# Fitting a nanobody to an AlpA family transcriptional regulator

This site on an AlpA family transcriptional regulator mixes acidic and basic side chains with aromatic rings and exposed backbone. A binder must cover the nonpolar patches while supplying partners for the polar groups it takes away from water.

Target sequence: MNDIDYDKLSSMVADKVSSQIAEKLIQKTTKLTLSRPEVEVRIGFAPGSSAAREVMKDPKFPKPDAFSENGRDRWYTKDIDDYMESKRHARAKLAISAA

Starting nanobody: EVQLVESGGGVVQPGGSLRLSCAASGFTFSEETMYWYRQAAGIERELIASIRSAEFIFYVKSVKGRFTISRDNSENTMYLQMNSLRAEDTGLYYCAKREYYGGSGYYGDYAYDVYWGQGTLVTVSS

Folding the sequences together gives this model.
Amino acid sequence: MNDIDYDKLSSMVADKVSSQIAEKLIQKTTKLTLSRPEVEVRIGFAPGSSAAREVMKDPKFPKPDAFSENGRDRWYTKDIDDYMESKRHARAKLAISAA
Amino acid sequence: EVQLVESGGGVVQPGGSLRLSCAASGFTFSEETMYWYRQAAGIERELIASIRSAEFIFYVKSVKGRFTISRDNSENTMYLQMNSLRAEDTGLYYCAKREYYGGSGYYGDYAYDVYWGQGTLVTVSS
């Protein structure tokens, strides 16, 4: 009981709250859905590039199951971000194995 | 085999309400985004709403604020609550499931097939 560092505990709580606020702000400022050109930019390429097209041919690439208010297909931003995170994990695993 | 069965259509006056149901089978319902389309006479079917989950719901402008899509994964059933109905809402209402092909599809667009139900007729008449 006397080993509790209340300054450290208060700092840890503040850091947690700040992180949660940052996540909510990012979600509010990030578009919920993306058009195809926006997807291509989000995955790191110029719109219409052949490199973006090659990434999007991956059978595991997210499907565009959202749509705009005028009915045009769009991707959920979360799906794109999750896909990109999964590729970073796979690349990191390959780098470790090669070492 | 994918099967979709719509029900709950009928005749209502302008300003009235209807609740449509779509009973689904032949696939893992809880993992699939479900869609409502409608078709007025002489017009192509138009997408009006979709639901992946309570956090991922979308409507076209013409129905937003009047229609509410929902689902019950334990009953493999999707719903469409239609309020403040107007004459232009008259048509056949279809639930739908998309089956995407891998890759970017034809001319850079995604390709998919649509599985349809038989539709349920909604008539809004004065």
């Amino acid at each position: 009981m006397n080993d509790i560092d209340y300054d450290k505990l208060s700092s840890m709580v503040a850091d947690k709250v700040s992180s949660q606020i940052a996540e909510k702000l990012i979600q509010k400022t990030t578009k919920l859905t993306l058009s195809r050109p926006e997807v291509e930019v989000r995955i790191g390429f110029a719109p219409g590039s052949s490199a973006a097209r090659e990434v999007m041919k991956d059978p595991k690439f997210p499907k565009p199951d959202a749509f705009s208010e005028n009915g045009r297909d769009r991707w959920y931003t979360k799906d794109i971000d999750d896909y990109m995170e999964s590729k970073r994990h796979a690349r990191a695993k390959l780098a470790i194995s090669a070492a | 085999e994918v099967q979709l069965v719509e029900s709950g259509g009928g005749v209502v006056q302008p300003g009235g309400s209807l609740r449509l149901s779509c009973a689904a089978s032949g696939f893992t319902f809880s993992e699939e985004t479900m869609y409502w389309y409608r078709q007025a006479a002489g017009i192509e079917r138009e997408l009006i709403a979709s639901i992946r989950s309570a956090e991922f719901i979308f409507y076209v402008k013409s129905v937003k604020g009047r229609f509410t899509i929902s689902r019950d994964n334990s009953e493999n059933t999707m719903y469409l609550q239609m309020n403040s109905l107007r004459a232009e809402d008259t048509g056949l209402y279809y639930c739908a499931k998309r089956e995407y092909y891998g890759g970017s599809g034809y001319y850079g667009d995604y390709a998919y097939d649509v599985y349809w139900g038989q539709g349920t007729l909604v008539t809004v008449s004065s």

Structures and binding changes alike come from computer prediction, not from the lab. Numbering is sequential along each chain rather than by an antibody scheme.

At the start, the nanobody meets the target with its three variable loops (CDR1, CDR2 and CDR3) and part of its framework. Each variant is made from, and compared with, the best design so far, called the parent. The parent changes only when a variant improves on it.

## R98G

Is this binder improved by R98G?

Prediction: It appears not; binding worsens greatly. In the parent, R98 in CDR3 forms a salt bridge with target D73. Glycine removes that charge and makes the loop more flexible, and either effect may explain why the variant has no reliable bound structure.

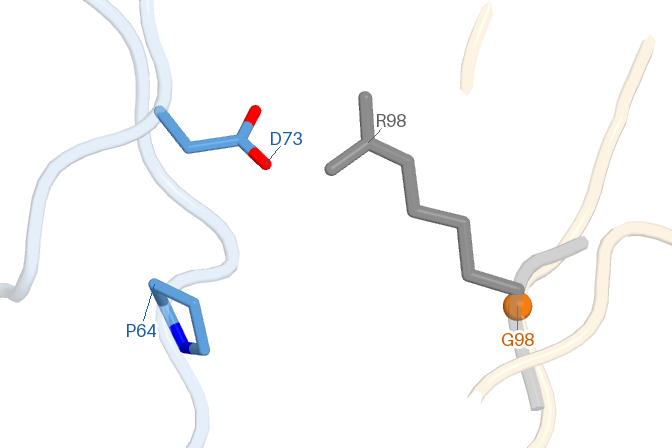
R98G is overlaid on the parent's pose near target P64 and D73, with the old side chain gray, the new residue orange and the target's residues blue. These views use one predicted model apiece and draw its polar contacts as dashes; the text goes by what most predictions agree on, which may be fewer bonds.

## S50R

Does the S50R variant hold on to the target more tightly?

Prediction: Seemingly not; its grip loosens. The small S50 in CDR2 rests against target F67. The variant's placement is uncertain, but a long, charged arginine plausibly crowds this spot.

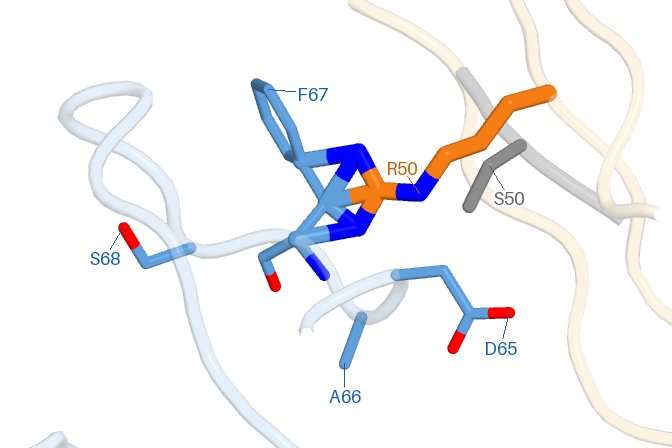
S50R is shown with target D65, A66, F67 and S68.

## R98Y

Does R98Y leave the nanobody binding better or worse than the parent?

Prediction: Far worse. Tyrosine keeps bulk and can donate a hydrogen bond, but it cannot reproduce the salt bridge to target D73, and no dependable binding mode emerges. Size alone seems insufficient here.

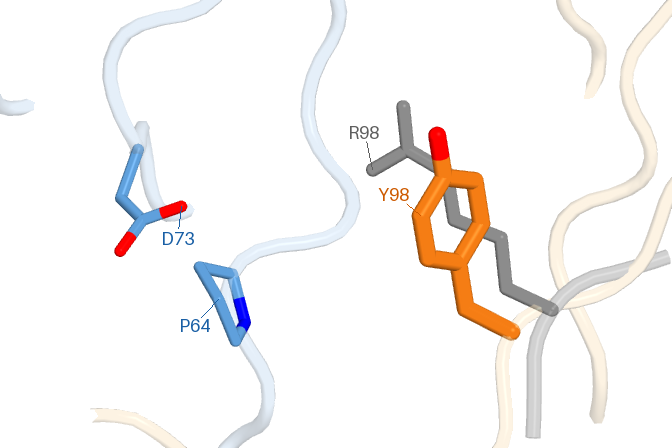
R98Y is shown with target P64 and D73.

## S50F + Y110I

Where does S50F + Y110I belong: stronger binder, weaker binder, or no change?

Prediction: A much weaker binder. Y110 in CDR3 hydrogen-bonds to the backbone of target F61 and lies against K63, P64 and W75. Isoleucine has neither its ring nor its hydroxyl, while phenylalanine at 50 adds bulk beside target F67. The variant cannot be placed reliably, and either replacement could be responsible.

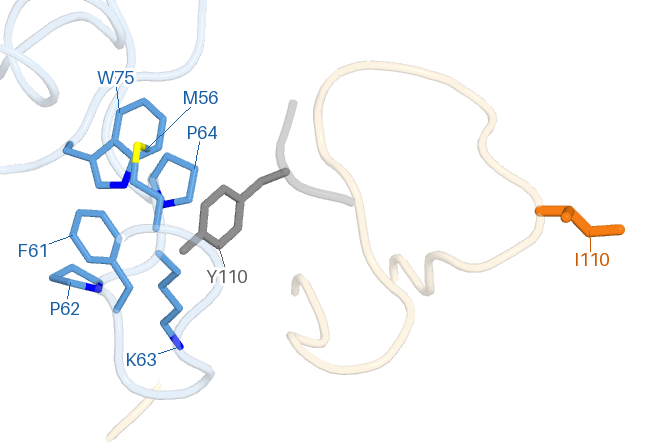
Y110I is overlaid on the parent's pose near target F61, K63, P64 and W75.

## T33Y + F56R

What does T33Y + F56R do to affinity for the target?

Prediction: It lowers it. Binder T33 in CDR1 hydrogen-bonds to target D65, and F56 in CDR2 nestles against target L32, Y76 and K78. Tyrosine may be too large for the first spot, and arginine may be repelled by K78 at the second. With both changed and the complex uncertain, the cause stays open.

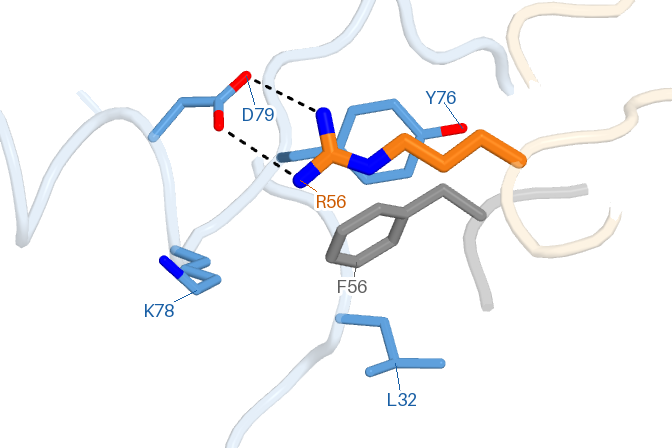
F56R is shown with target L32, Y76, K78 and D79.

## R98F

Does R98F leave affinity intact?

Prediction: No, affinity drops sharply. Phenylalanine offers nothing to the carboxylate of target D73, and the variant finds no convincing fit. Since glycine, tyrosine and phenylalanine all fare badly, arginine's charge and reach are probably what this position needs.

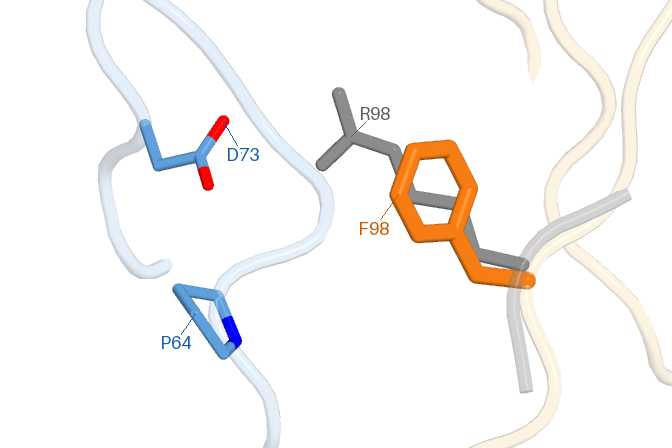
R98F is overlaid on the parent's pose near target P64 and D73.

## S50W + R52N

Is this binder improved by S50W + R52N?

Prediction: It appears not; binding worsens greatly. R52 in CDR2 forms salt bridges with target D65 and D79 and leans on Y76. Asparagine is shorter and neutral, and tryptophan at 50 may crowd target F67. Either could matter, and there is no trustworthy structure to inspect.

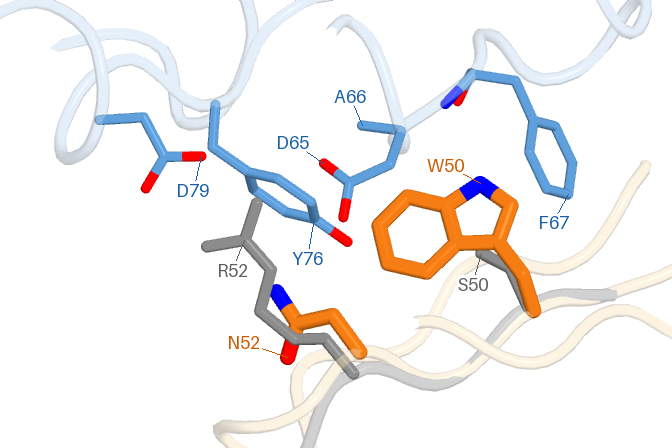
S50W + R52N is overlaid on the parent's pose near target D65, F67, Y76 and D79.

## R98Y + Y110P

Does the R98Y + Y110P variant hold on more tightly?

Prediction: Seemingly not; its grip is far looser. The arginine that pairs with target D73 and the ring that covers target P64 and W75 are both gone, and the bound arrangement is unresolved. R98Y is already very damaging alone, so this says little about the proline.

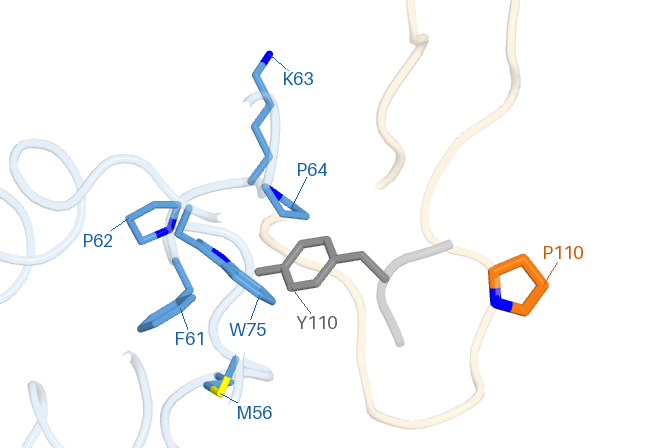
Y110P is overlaid on the parent's pose near target F61, K63, P64 and W75.

## D113K

Does D113K leave the nanobody binding better or worse than the parent?

Prediction: Better. Neither aspartate nor lysine at this CDR3 position keeps a consistent contact with the target. Elsewhere, binder Y112 gains a hydrogen bond to target D73, and the backbone of binder F56 gains one to target Y76. The effect seems indirect: reversing the charge may reshape the loop or suit the site's acidic residues. This variant becomes the parent.

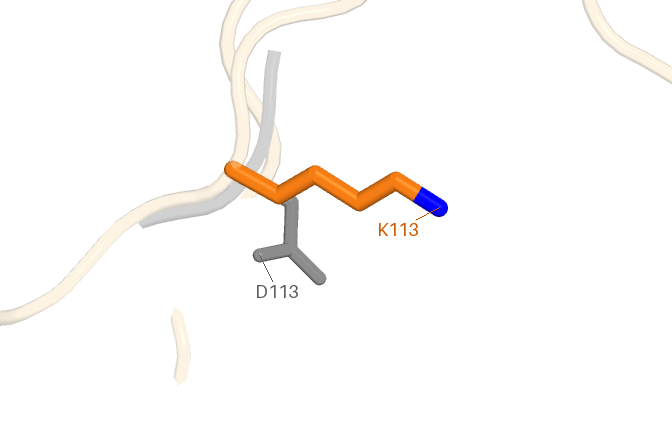
D113K is shown with no target residue close enough to draw.

## R52I

Where does R52I belong: stronger binder, weaker binder, or no change?

Prediction: A much weaker binder. Isoleucine cannot form the salt bridges to target D65 and D79, and no credible complex results. Here R52 is replaced alone, which supports the idea that these carboxylates need a positive partner.

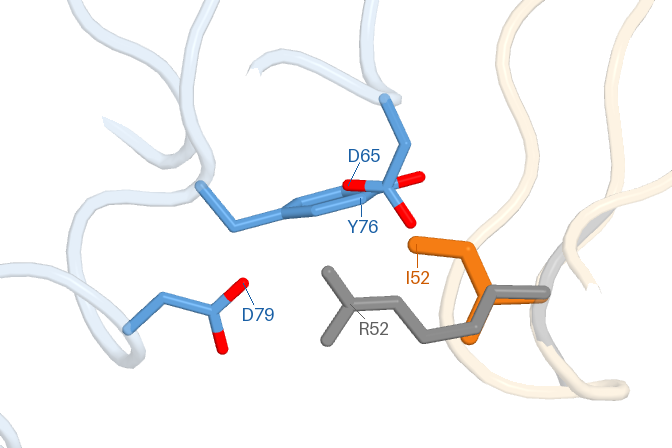
R52I is overlaid on the parent's pose near target D65, Y76 and D79.

## G108R

What does G108R do to affinity for the target?

Prediction: It lowers it. The backbone of G108 in CDR3 hydrogen-bonds to target R36, whereas the new arginine makes no lasting contact. Binder D109 also loses its salt bridge to R36, and binder Y110 comes away from target P64 and W75. The loop may need glycine's flexibility, or the added charge may be unwelcome near R36.

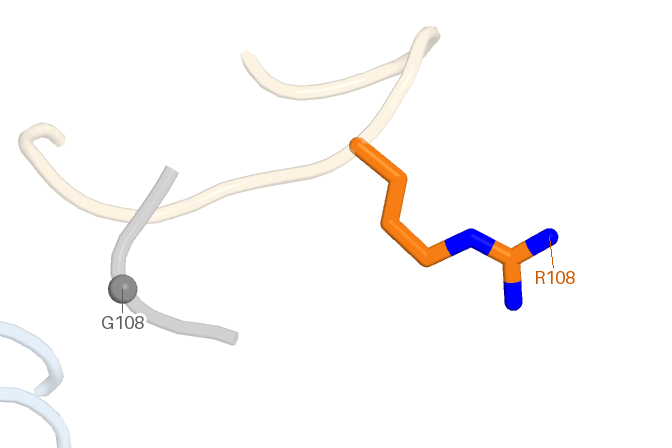
G108R is shown with the parent overlaid on the variant's pose and no target residue near enough to draw.

## F58S

Does F58S leave affinity unchanged?

Prediction: No, affinity actually increases. In the parent, F58 in CDR2 presses against target L32, T33, A66, F67 and Y76. Serine still touches F67 and adds hydrogen bonds to the F67 backbone and to Y76. The backbone of binder I57 also bonds to Y76, although binder Y112 loses its bond to target D73. Satisfying these polar groups seems to be worth more than the ring's broad packing. F58S is carried forward with D113K.

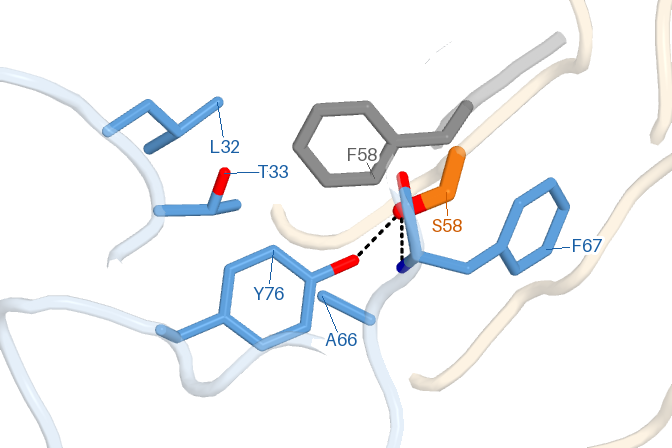
F58S is shown with target L32, T33, A66, F67 and Y76.

## T33R

Is this binder improved by T33R?

Prediction: It appears not; binding worsens greatly. Binder T33 touches and hydrogen-bonds to target D65, and arginine keeps the touch while forming a salt bridge. These contacts do not explain the loss. One possibility is that a large cation fits poorly where binder R52 already pairs with D65.

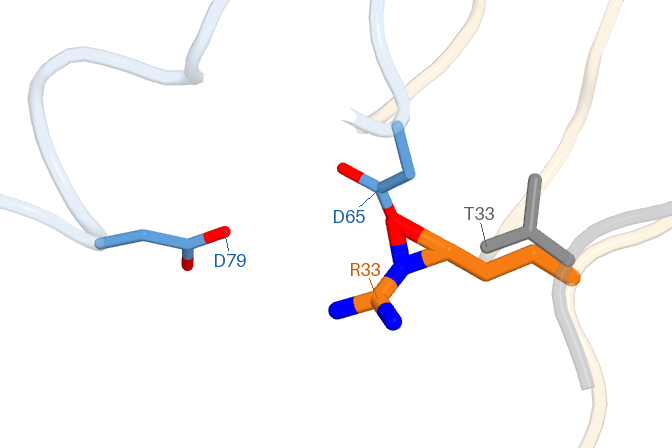
Binder T33R is shown with target D65 and D79.

## Y100I

Does the Y100I variant hold on more tightly?

Prediction: Seemingly not; its grip loosens. Y100 in CDR3 covers target K63 and P64, but isoleucine reaches only K63. Binder Y110 also leaves K63, and the backbone of binder Y107 loses its hydrogen bond to target R36. New bonds from binder Y35 to the target D65 backbone and from binder Y112 to target D73 apparently do not compensate. A flat ring probably suits the proline better than a branched chain does.

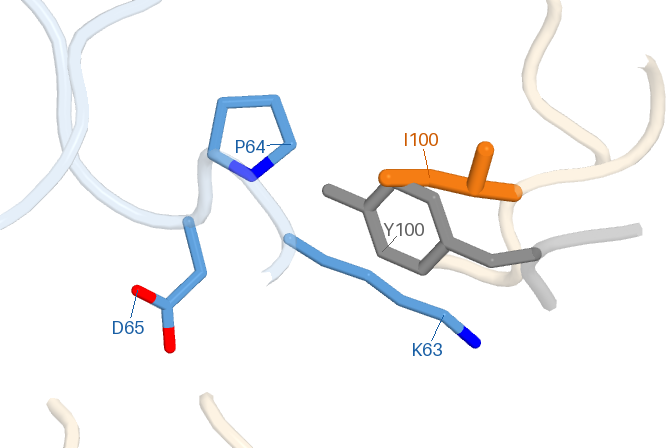
Y100I is shown with target K63, P64 and D65.

## T33L

Does T33L leave the nanobody binding better or worse than the parent?

Prediction: Far worse. Leucine touches target D65 but cannot hydrogen-bond to it. Binder Y35 and Y100 gain bonds to D65, yet binder I57 and S58 lose theirs to target Y76 and the F67 backbone, respectively, and Y100 slips off target P64. Together with T33R, this suggests that the position needs a small, polar side chain.

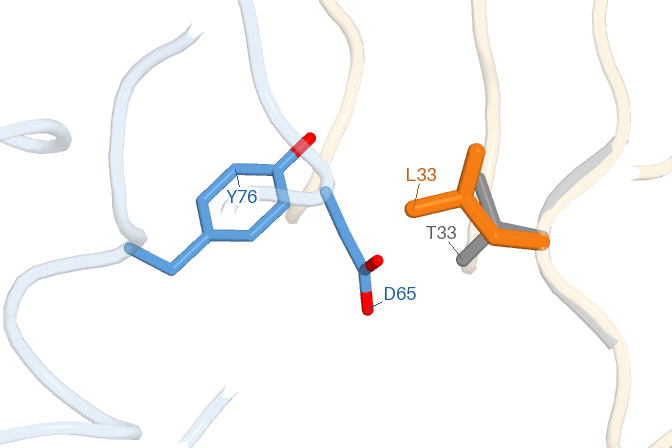
Binder T33L is shown near target D65 and Y76, with the parent overlaid on the variant's pose.

## S58Q + Y59K

Where does S58Q + Y59K belong: stronger binder, weaker binder, or no change?

Prediction: A stronger binder. Glutamine keeps serine's hydrogen bonds to the target F67 backbone and Y76, and extends its packing from F67 to A66 and Y76. Neighboring position 59 only grazes the target, whether tyrosine or lysine. Binder Y35 and R98 gain bonds to the target backbone at D65 and P64, while the backbones of binder F56 and I57 lose theirs to Y76.

Glutamine may combine polar bonding with some of the original ring's reach, but lysine's charge could also contribute, so neither earns the credit alone. Both replacements pass into the parent.

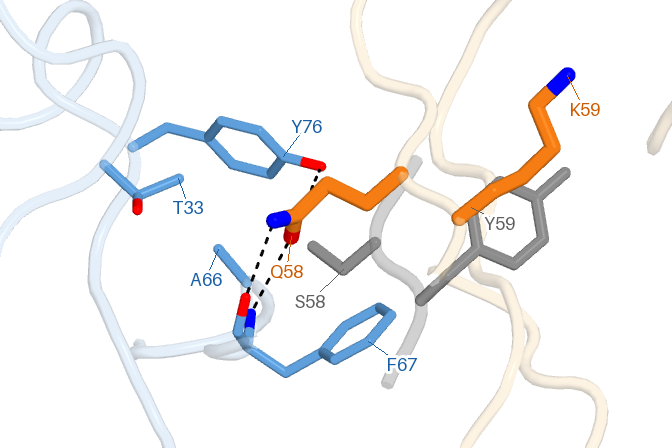
S58Q + Y59K is shown with target T33, A66, F67 and Y76.

## I57R + G108K

What does I57R + G108K do to affinity for the target?

Prediction: It lowers it sharply. I57 in CDR2 brushes target Y76, whereas arginine finds no regular partner. G108 now skims target R36, R53, M56 and K57, and lysine there makes a backbone hydrogen bond to R36. Meanwhile, binder Q58 loses target A66, and binder K61 loses its bond and packing with target E69. Repulsion from the basic patch would fit both G108K and G108R, but I57R may share the blame.

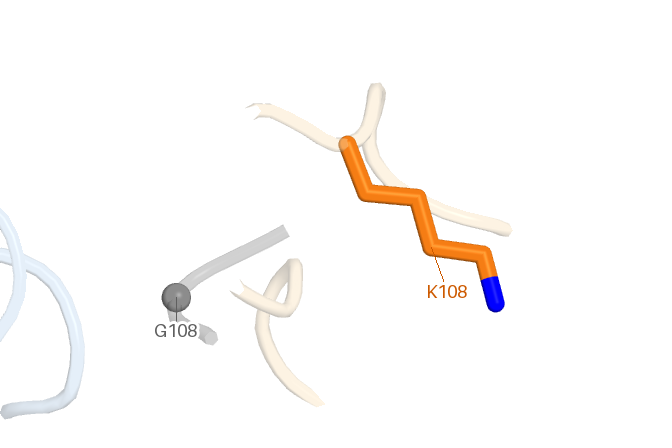
G108K is shown with the parent overlaid on the variant's pose and no target residue near enough to draw.

## The resulting design

The best design carries F58Q + Y59K + D113K. It is predicted to bind far better than the starting nanobody, and its interface is modelled with confidence.

Final sequence: EVQLVESGGGVVQPGGSLRLSCAASGFTFSEETMYWYRQAAGIERELIASIRSAEFIQKVKSVKGRFTISRDNSENTMYLQMNSLRAEDTGLYYCAKREYYGGSGYYGDYAYKVYWGQGTLVTVSS

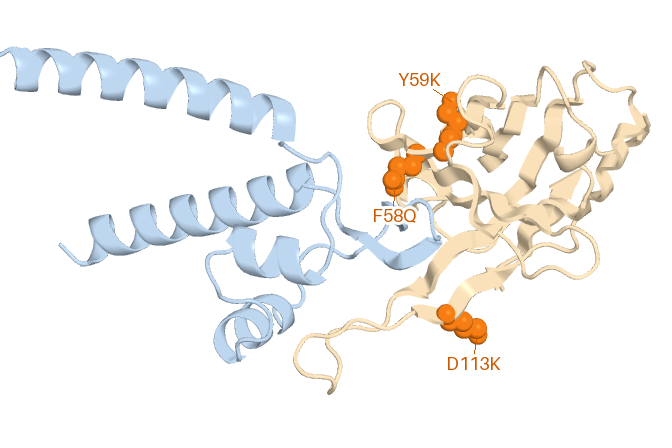
The whole final complex is shown with the target pale blue, the binder pale orange and the side chains that differ from the start as orange spheres.

## What this target wants from a binder

The predictions favor arginines at binder positions 52 and 98, the first facing target D65 and D79 and the second facing D73. They also favor small hydroxyl-bearing residues at binder 33, bonding to target D65, and at binder 50, beside target F67. At binder 58, they prefer a polar side chain that bonds to the target F67 backbone and Y76 over phenylalanine, with glutamine doing best when accompanied by K59.

In CDR3, they favor an aromatic ring at 100 over target K63 and P64, glycine at 108 near target R36, and lysine rather than aspartate at 113, outside the direct interface. Binder Y110 lies against target P64 and W75 and looks worth keeping, though it is never replaced alone.

The changes to avoid are removing either anchoring arginine, enlarging binder 33 or 50, and placing a long cation at 108. Positive charge helps predicted binding only in particular places, and even a new salt bridge can come with a much poorer result.